User: The target is a carboxymuconolactone decarboxylase-like domain-containing protein from Pseudomonadota, and the binder is a 71-residue minibinder.
Target sequence: MSDLVPLSDADWPGGIADMLPGFAGRLDIYRVMAHHPRLLRAWSDLRQHVVVDTTLGLERSEVVILRTGVRHGSDYEWGHHVSRARKLGMAEARIASIKGPLEEMTPEDATLAGAVDALLERSRLTPAQQAGVEALVGREGMFDLMATVGFYTVLAFIANSAGLTLDANIRAELEKTPAP
Starting binder sequence: LNLTGMNHDEQLAELIKQYRISVGSLKHTADWYNDPEVTDEAEKAELAAAMPQYAKDIKELAVMVKEKAAA

Modelled complex:
């Protein structure tokens, strides 16, 4: 049994007291990261860009995140981001396709998911993949794709090592409408 | 807020600390309110309801910091 439990409000570190009312206190993954409050504080600026202000756009970001979570076997990331993709209005068949082979995705989704695969398997994009990604999301979007893969790889390491289960509200949603 | 037993420099430091916590609390609350993750209207209402007290604390602490630093 992992002792990397999500920190309660009572155990919240004083040095990040200001972070508790925001994302850090609302998502169990960040309550786990709060075991290292200096890391979590530094992480918050990157999160604001990668999650909220990304040049990928919200739907394409979910494609990248969903593929990253699947490749790391992170049920936490898959569940939370299926919920988020649904709230963005992404079709169930499209969400389900992200777990599967690239040729069964739309060409744009396959370009993004293929880039995720390449980064995770080989730590690089080929020149053709760079060109395809840049054509789709621009140069800044290509860097945001790489940053998103790295960001969610770290979260997958933490969630998997902690044995972290879905936040209660997400679990309830997925019990009513199972993830594909 | 309790400054009992502190000298002038310690009181100023504590006021600055509390000011920064209040500013950060408002910032993180507002950022979460605007986060695409937050779609539940009850949660948005709860976040919005918290902001006035943070704003009040910031205003009061800014005055206290100004007065203590000038002393």
């Amino acid at each position: 049994m992992s002792d990397l439990v999500p920190l309660s409000d009572a155990d919240w570190p004083g040095g990040i007291a200001d972070m508790l009312p925001g994302f850090a206190g609302r998502l169990d993954i960040y309550r786990v990261m709060a075991h290292h409050p200096r890391l979590l504080r530094a992480w918050s600026d990157l999160r604001q860009h990668v999650v909220v202000d990304t040049t990928l756009g919200l739907e394409r970001s979910e494609v990248v995140i969903l593929r990253t979570g699947v490749r790391h076997g992170s049920d936490y990331e898959w569940g939370h981001h299926v919920s988020r993709a649904r709230k963005l209005g992404m079709a169930e068949a499209r969400i389900a396709s992200i777990k599967g082979p690239l040729e069964e995705m739309t060409p744009e989704d396959a370009t993004l998911a293929g880039a995720v695969d390449a980064l995770l398997e080989r730590s690089r994009l080929t020149p053709a993949q760079q060109a395809g990604v840049e054509a789709l999301v621009g140069r800044e979007g290509m860097f945001d794709l790489m940053a998103t893969v790295g960001f969610y790889t770290v979260l997958a390491f933490i969630a998997n090592s902690a044995g972290l289960t879905l936040d209660a509200n997400i679990r309830a949603e997925l019990e009513k409408t199972p993830a594909p | 807020l309790n400054l009992t037993g502190m000298n002038h420099d310690e009181q100023l430091a504590e006021l600055i600390k509390q000011y920064r916590i209040s500013v950060g609390s408002l910032k993180h609350t507002a950022d979460w309110y605007n986060d695409p993750e937050v779609t539940d209207e009850a949660e948005k209402a709860e976040l919005a309801a918290a902001m006035p007290q943070y704003a009040k604390d910031i205003k009061e602490l800014a005055v206290m910091v100004k007065e203590k630093a000038a002393a």
Every structure and binding outcome discussed here is a computer prediction, not a laboratory measurement.
The first mutant carries two swaps in helix 1 of the binder, I21K and H28A. In the parent sequence, I21 packs against the target's A17, and H28 against the target's D18 and M19. Can I order I21K plus H28A without worrying about losing binding?

Reply: No, binding is predicted to drop, so the parent sequence stays as it is. The model doesn't place either new side chain with confidence, so there are no new contacts to read. A likely reason is that lysine puts a charge where a nonpolar side chain met alanine, while alanine is too small to replace histidine. The two swaps came together, so neither can be blamed alone.

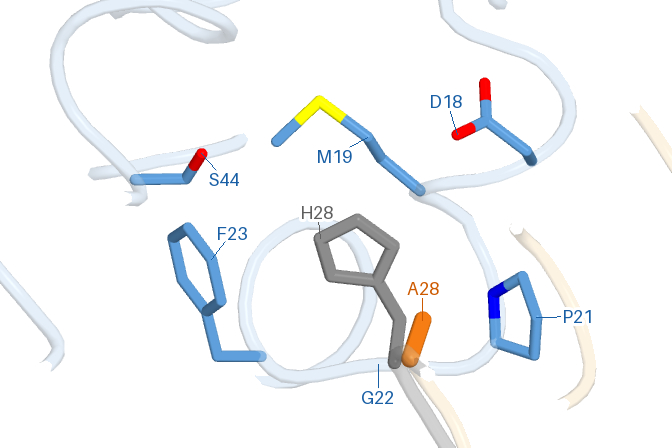
H28A near the target's D18 and M19, with the old side chain in gray, the new one in orange and the target's residues in blue. Only one of the repeated predictions is pictured each time, with dashes for its possible hydrogen bonds; some don't hold up in repeat predictions, and the text doesn't count them.

User: Next is D31N, also in helix 1. D31 makes only light contact with the target's Q48. Is the D31N variant going to bind the target worse?

Reply: No, better, according to the prediction, and N31 is carried into the parent sequence. The contacts don't explain the gain: N31 touches Q48 as lightly as D31 did, and Y54, in helix 2 of the binder, even loses its packing on the target's P21. The swap does remove a negative charge, but nothing at the interface shows why that should help.

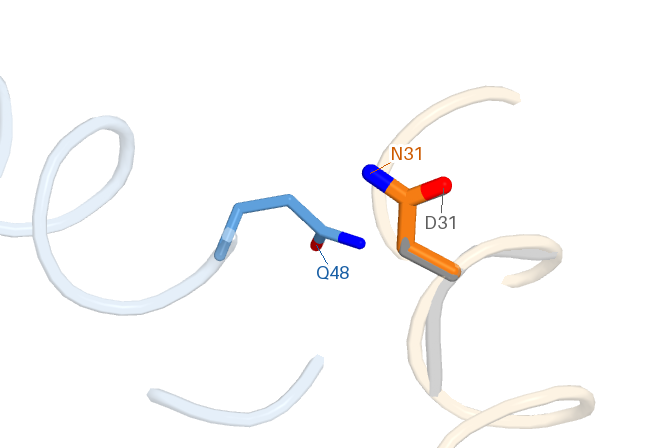
D31N beside the target's Q48.

User: Now W32Y. W32 sits in helix 1 and packs across four target residues: G22, F23, R26 and L27. For the W32Y variant, what is the direction of any change in binding?

Reply: Downward: binding is predicted to deteriorate, and W32 stays. Y32 still packs on G22, F23 and R26 but no longer on L27. Elsewhere, the binder's E37 gains a salt bridge with the target's R47, and Y54 packs on P21 again. Those gains evidently don't make up the difference. Tyrosine is aromatic too, but smaller, so it probably covers less of this largely nonpolar patch.

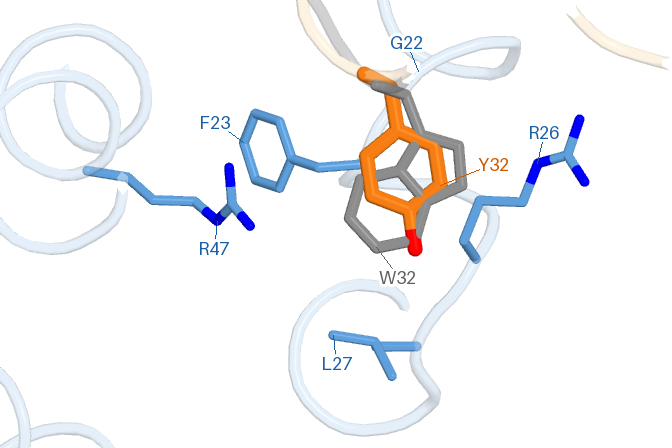
W32Y against the target's G22, F23, R26 and L27.

User: The next mutant pairs K27R in helix 1 with Y54H in helix 2. K27 lies lightly against the target's D45, and Y54 lightly against P21. Is this variant a weaker or stronger partner for the target?

Reply: Weaker, the model suggests, so the parent sequence is unchanged. R27 does form a salt bridge with D45, but H54 has no lasting contact with the target. One reading is that the new charge pair doesn't repay the loss of tyrosine's larger aromatic surface near P21. With both swaps made at once, that remains a guess.

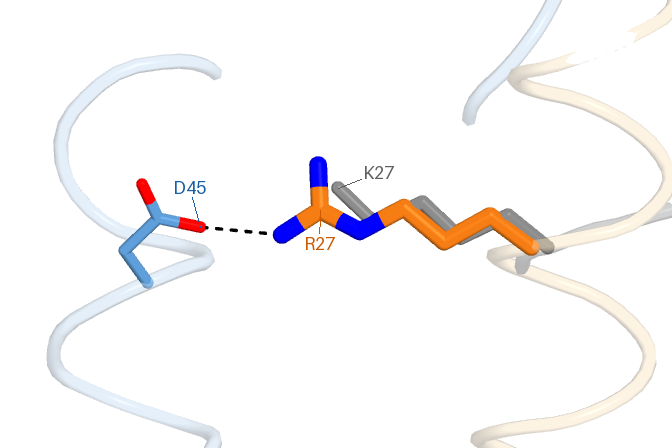
K27R beside the target's D45.

User: What about L47F, in helix 2? L47 only grazes the target's P21 and R26. Can I order it without worrying about losing binding?

Reply: No, a large drop in binding is predicted, and L47 is kept. The model has no reliable placement for F47, so its contacts can't be described. Phenylalanine is bulkier than leucine, and the space here may be too tight for it. This was the only swap, so the predicted loss belongs to it.

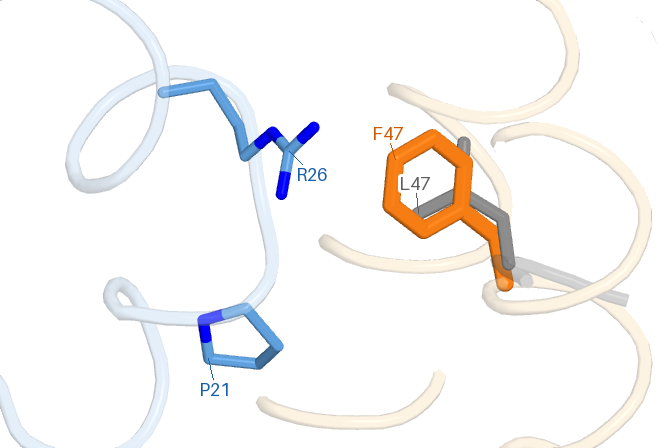
L47F near the target's P21 and R26.

User: Back in helix 1, consider I21R by itself. In the current parent sequence, I21 has just a light contact with the target's D18. Is the I21R variant going to bind the target worse?

Reply: Yes, much worse by prediction, and I21 stays. R21 actually packs on the target's A17, so more contact doesn't mean better binding here. Arginine's positive charge might have been expected to suit nearby D18, but no salt bridge appears. Placing a long, charged side chain against small, nonpolar A17 is the likelier problem.

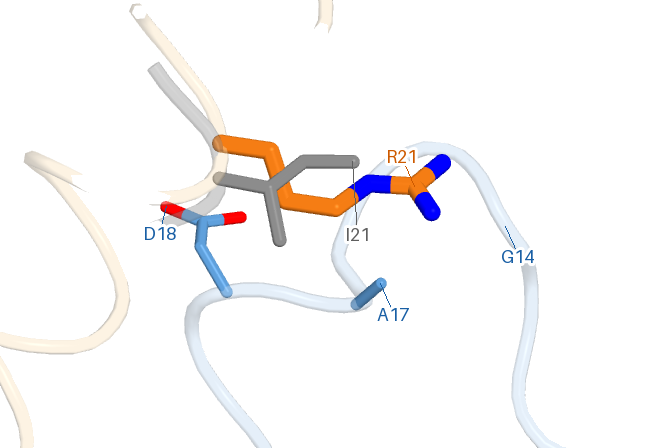
I21R near the target's A17 and D18.

User: The next mutant combines N31T in helix 1 with L47A in helix 2. N31 brushes Q48 on the target, and L47 brushes P21 and R26. For this variant, which way does binding go?

Reply: Sharply downward in the prediction, so the parent sequence keeps N31 and L47. T31 touches Q48 much as before, while A47 keeps a slight contact with R26 and loses the one with P21. In the binder's loop, P36 now packs on the target's V51 and E37 on its L27, without rescuing the design. Alanine may simply be too small at 47, though the pair doesn't separate that from any effect of T31.

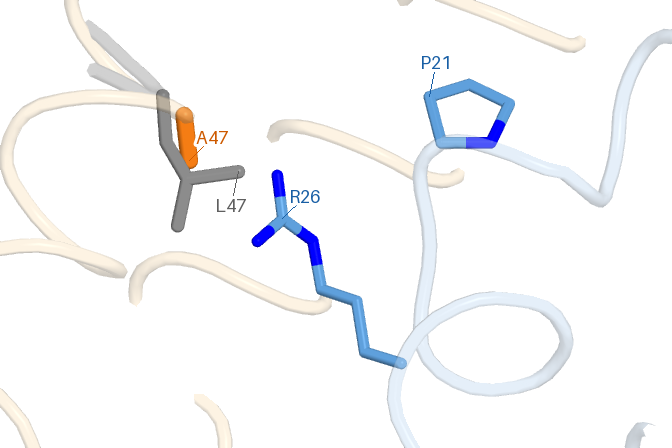
L47A near the target's P21 and R26.

User: Now S25H in helix 1 together with E46Y in helix 2. S25 lightly touches the target's D18 and P21, whereas E46 forms a salt bridge with the target's R26. Is this variant a weaker or stronger partner?

Reply: Much weaker, as modelled, and neither swap is kept. Neither new side chain has a trustworthy position. Tyrosine carries no negative charge to pair with R26, which could account for part of the loss, but the effect of H25 can't be separated from it.

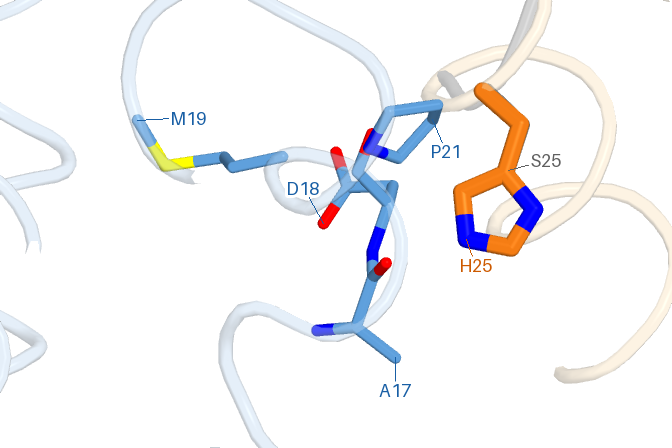
S25H near the target's D18 and P21, with the variant laid onto the earlier design's pose.

User: H28 comes up again, this time as H28N alone. The histidine packs on the target's D18 and M19. Can I order H28N without worrying about losing binding?

Reply: No, binding is predicted to fall, and H28 stays. N28 hydrogen-bonds to D18, including its backbone, but the packing on M19 is gone. The salt bridge between the binder's E37 and the target's R84 also disappears. Asparagine is smaller than histidine, so the new hydrogen bonds probably don't compensate for the lost packing.

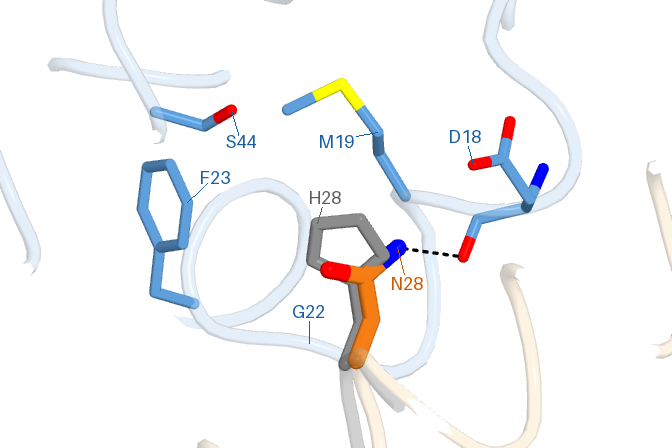
H28N near the target's D18 and M19.

User: The next mutant has D35E, in the loop between the binder's helices, and L47I in helix 2. D35 forms a salt bridge with the target's R47, and L47 lightly touches P21 and R26. Is this variant going to bind the target worse?

Reply: No, better, the model predicts, and both E35 and I47 join the parent sequence. E35 keeps the salt bridge with R47, while I47 touches only R26, and lightly. Elsewhere, I21 packs on A17 and Y54 on P21, although the binder's E43 loses its salt bridge with R26. Both swaps are conservative, one preserving charge and the other nonpolar character, but the credit can't be divided between them.

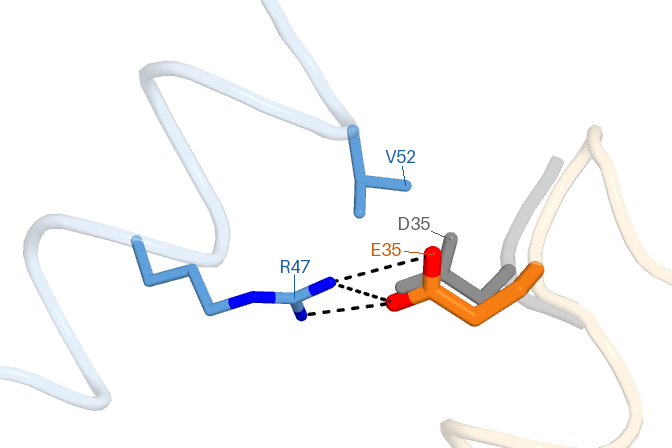
D35E beside the target's R47 and V52.

User: From that new parent sequence, take I21N in helix 1 with E35L in the loop. I21 packs on the target's A17, and E35 holds the salt bridge with R47. For this variant, what is the direction of any change?

Reply: Steeply downward, by prediction, so I21 and E35 remain. Neither N21 nor L35 can be placed confidently. Leucine cannot form a salt bridge with R47, and asparagine brings polarity to the spot beside A17. Either could contribute, and the mutant doesn't tell them apart.

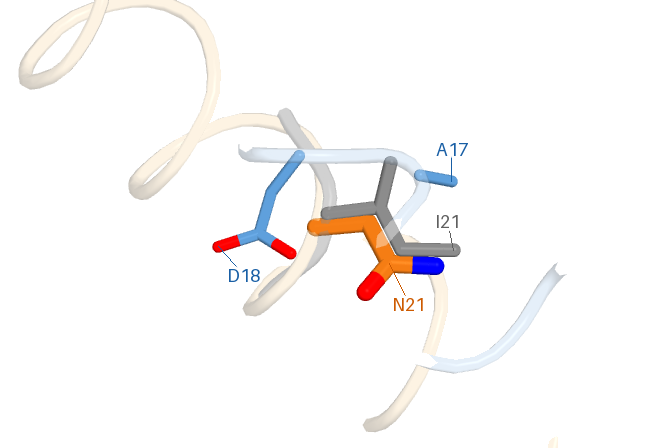
I21N near the target's A17 and D18, with the variant laid onto the earlier design's pose.

User: Next are T29A and W32D, both in helix 1. T29 makes slight contact with the target's P21, while W32 packs on G22, F23, R26 and L27. Is this variant a weaker or stronger partner?

Reply: Far weaker, it appears from the prediction, and the parent sequence stands. The new side chains have no dependable pose. Aspartate is small and charged, so it is a poor replacement for a broad aromatic ring over F23 and L27. That probably matters more than trimming T29, but the pair doesn't prove it.

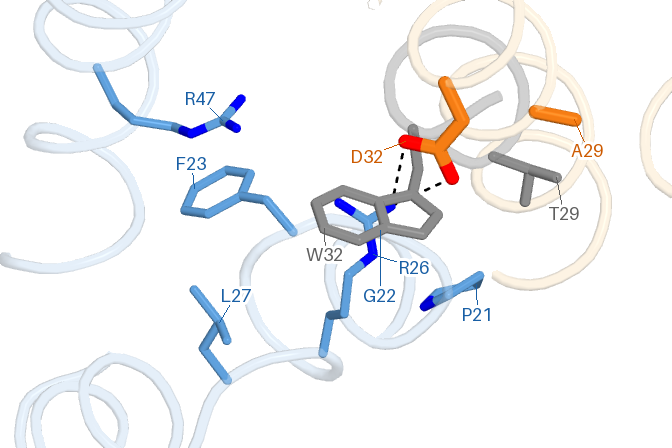
W32D and T29A near the target's P21, G22, F23, R26 and L27.

User: Consider G24E in helix 1 with E37F in the loop. G24 barely meets the target's D18, and E37 packs on R84 while forming a salt bridge with it. Can I order this pair without worrying about losing binding?

Reply: Yes, binding is expected to hold about steady, but with no gain the parent sequence keeps G24 and E37. F37 packs on the target's L58, R84 and L88, and the backbone at 37 hydrogen-bonds to K87. E24 packs on D18, putting two negative charges close together. H28 gains a hydrogen bond to D18, while I21 loses its packing on A17. Gains and losses may cancel, though the contacts can't settle that.

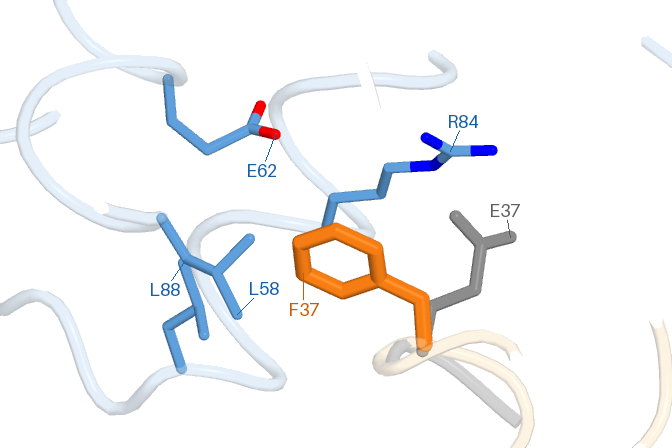
E37F against the target's L58, R84 and L88.

User: Now S25M in helix 1 and E37L in the loop. S25 has light contacts with the target's A17, D18 and P21, and E37 still has its packing and salt bridge with R84. Is this variant going to bind the target worse?

Reply: No, better, according to the model, and M25 and L37 enter the parent sequence. M25 packs on D18 and P21. L37 gives up the salt bridge but packs on R84 and L88, and E35 now also packs on the target's V52. Larger nonpolar side chains probably suit P21 and L88, though this mutant alone doesn't show how much each swap contributes.

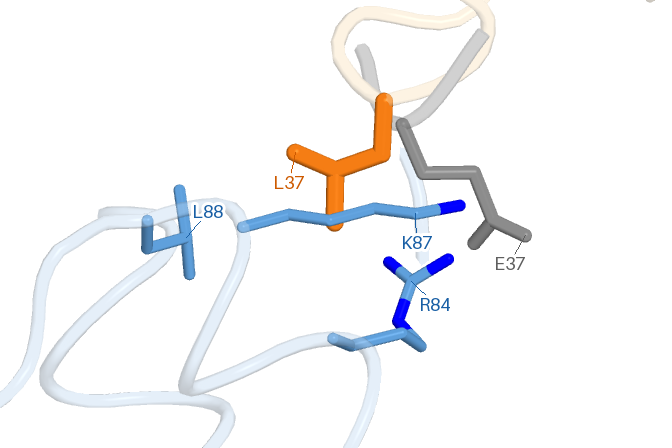
E37L against the target's R84, K87 and L88.

User: What if M25S in helix 1 is combined with E35D in the loop? M25 packs on D18 and P21, and E35 pairs with R47 while packing on V52. Which way does binding move?

Reply: Strongly downward, the prediction says, so M25 and E35 stay. S25 has only light contacts with A17, D18 and P21. D35 keeps the salt bridge with R47 but not the packing on V52, which P36 takes up instead, and L37 loses L88. Both replacements are shorter, which may explain the thinner contacts, but their effects remain tangled.

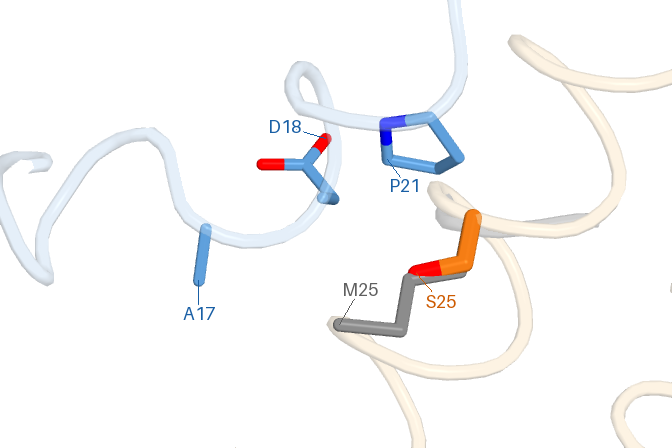
M25S near the target's A17, D18 and P21.

User: And M25D alone, at the same helix 1 position, where methionine packs on D18 and P21? Is it a weaker or stronger partner for the target?

Reply: Much weaker, as predicted, and M25 is retained. D25 still packs on P21 but no longer on D18, and E35 loses its packing on V52. Aspartate brings a negative charge near the target's own negative D18, which is a plausible reason for the drop.

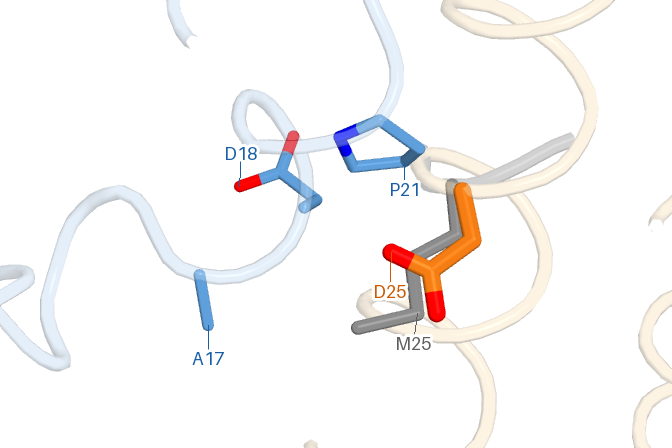
M25D near the target's A17, D18 and P21.

User: Which sequence is the best overall, and what does this target want from a binder?

Reply: The best is the parent sequence as it now stands, with S25M, D31N, D35E, E37L and L47I. It is predicted to bind far better than the starting design.
Final binder sequence: LNLTGMNHDEQLAELIKQYRISVGMLKHTANWYNEPLVTDEAEKAEIAAAMPQYAKDIKELAVMVKEKAAA

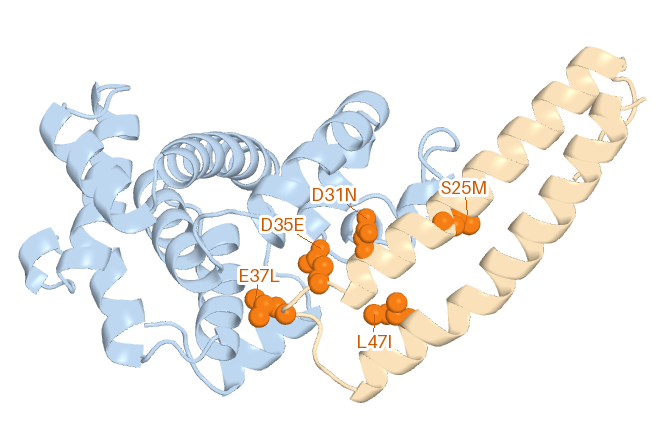
The whole final complex, with the target in pale blue, the binder in pale orange and the side chains that differ from the start as orange spheres.

The predictions favor a nonpolar and aromatic face on helix 1, flanked by well-placed acids. Position 32 wants tryptophan over G22, F23, R26 and L27; even tyrosine costs binding. Position 21 wants a nonpolar side chain near A17: arginine alone does great harm, and lysine and asparagine appear only in losing pairs. Position 28 favors histidine against D18 and M19, since asparagine's hydrogen bonds don't replace it. At 25, methionine suits D18 and P21, and aspartate should be avoided. At 31, asparagine beats aspartate for reasons the contacts don't reveal.

In the loop, position 35 should keep an acid facing R47. Glutamate looks better than aspartate, though they were compared only alongside other swaps. Position 37 doesn't need its salt bridge with R84: leucine came with a gain and phenylalanine with no clear change, each in a pair.

On helix 2, position 47 favors a mid-sized nonpolar side chain. Phenylalanine is clearly unfavorable, alanine looks poor, and isoleucine arrived in a winning pair. Keeping E46 opposite R26 and Y54 against P21 is the safer choice, though the evidence for both comes from paired swaps. Above all, an added contact, even a salt bridge or hydrogen bond, is no guarantee of better predicted binding if it costs packing or puts the wrong charge in place.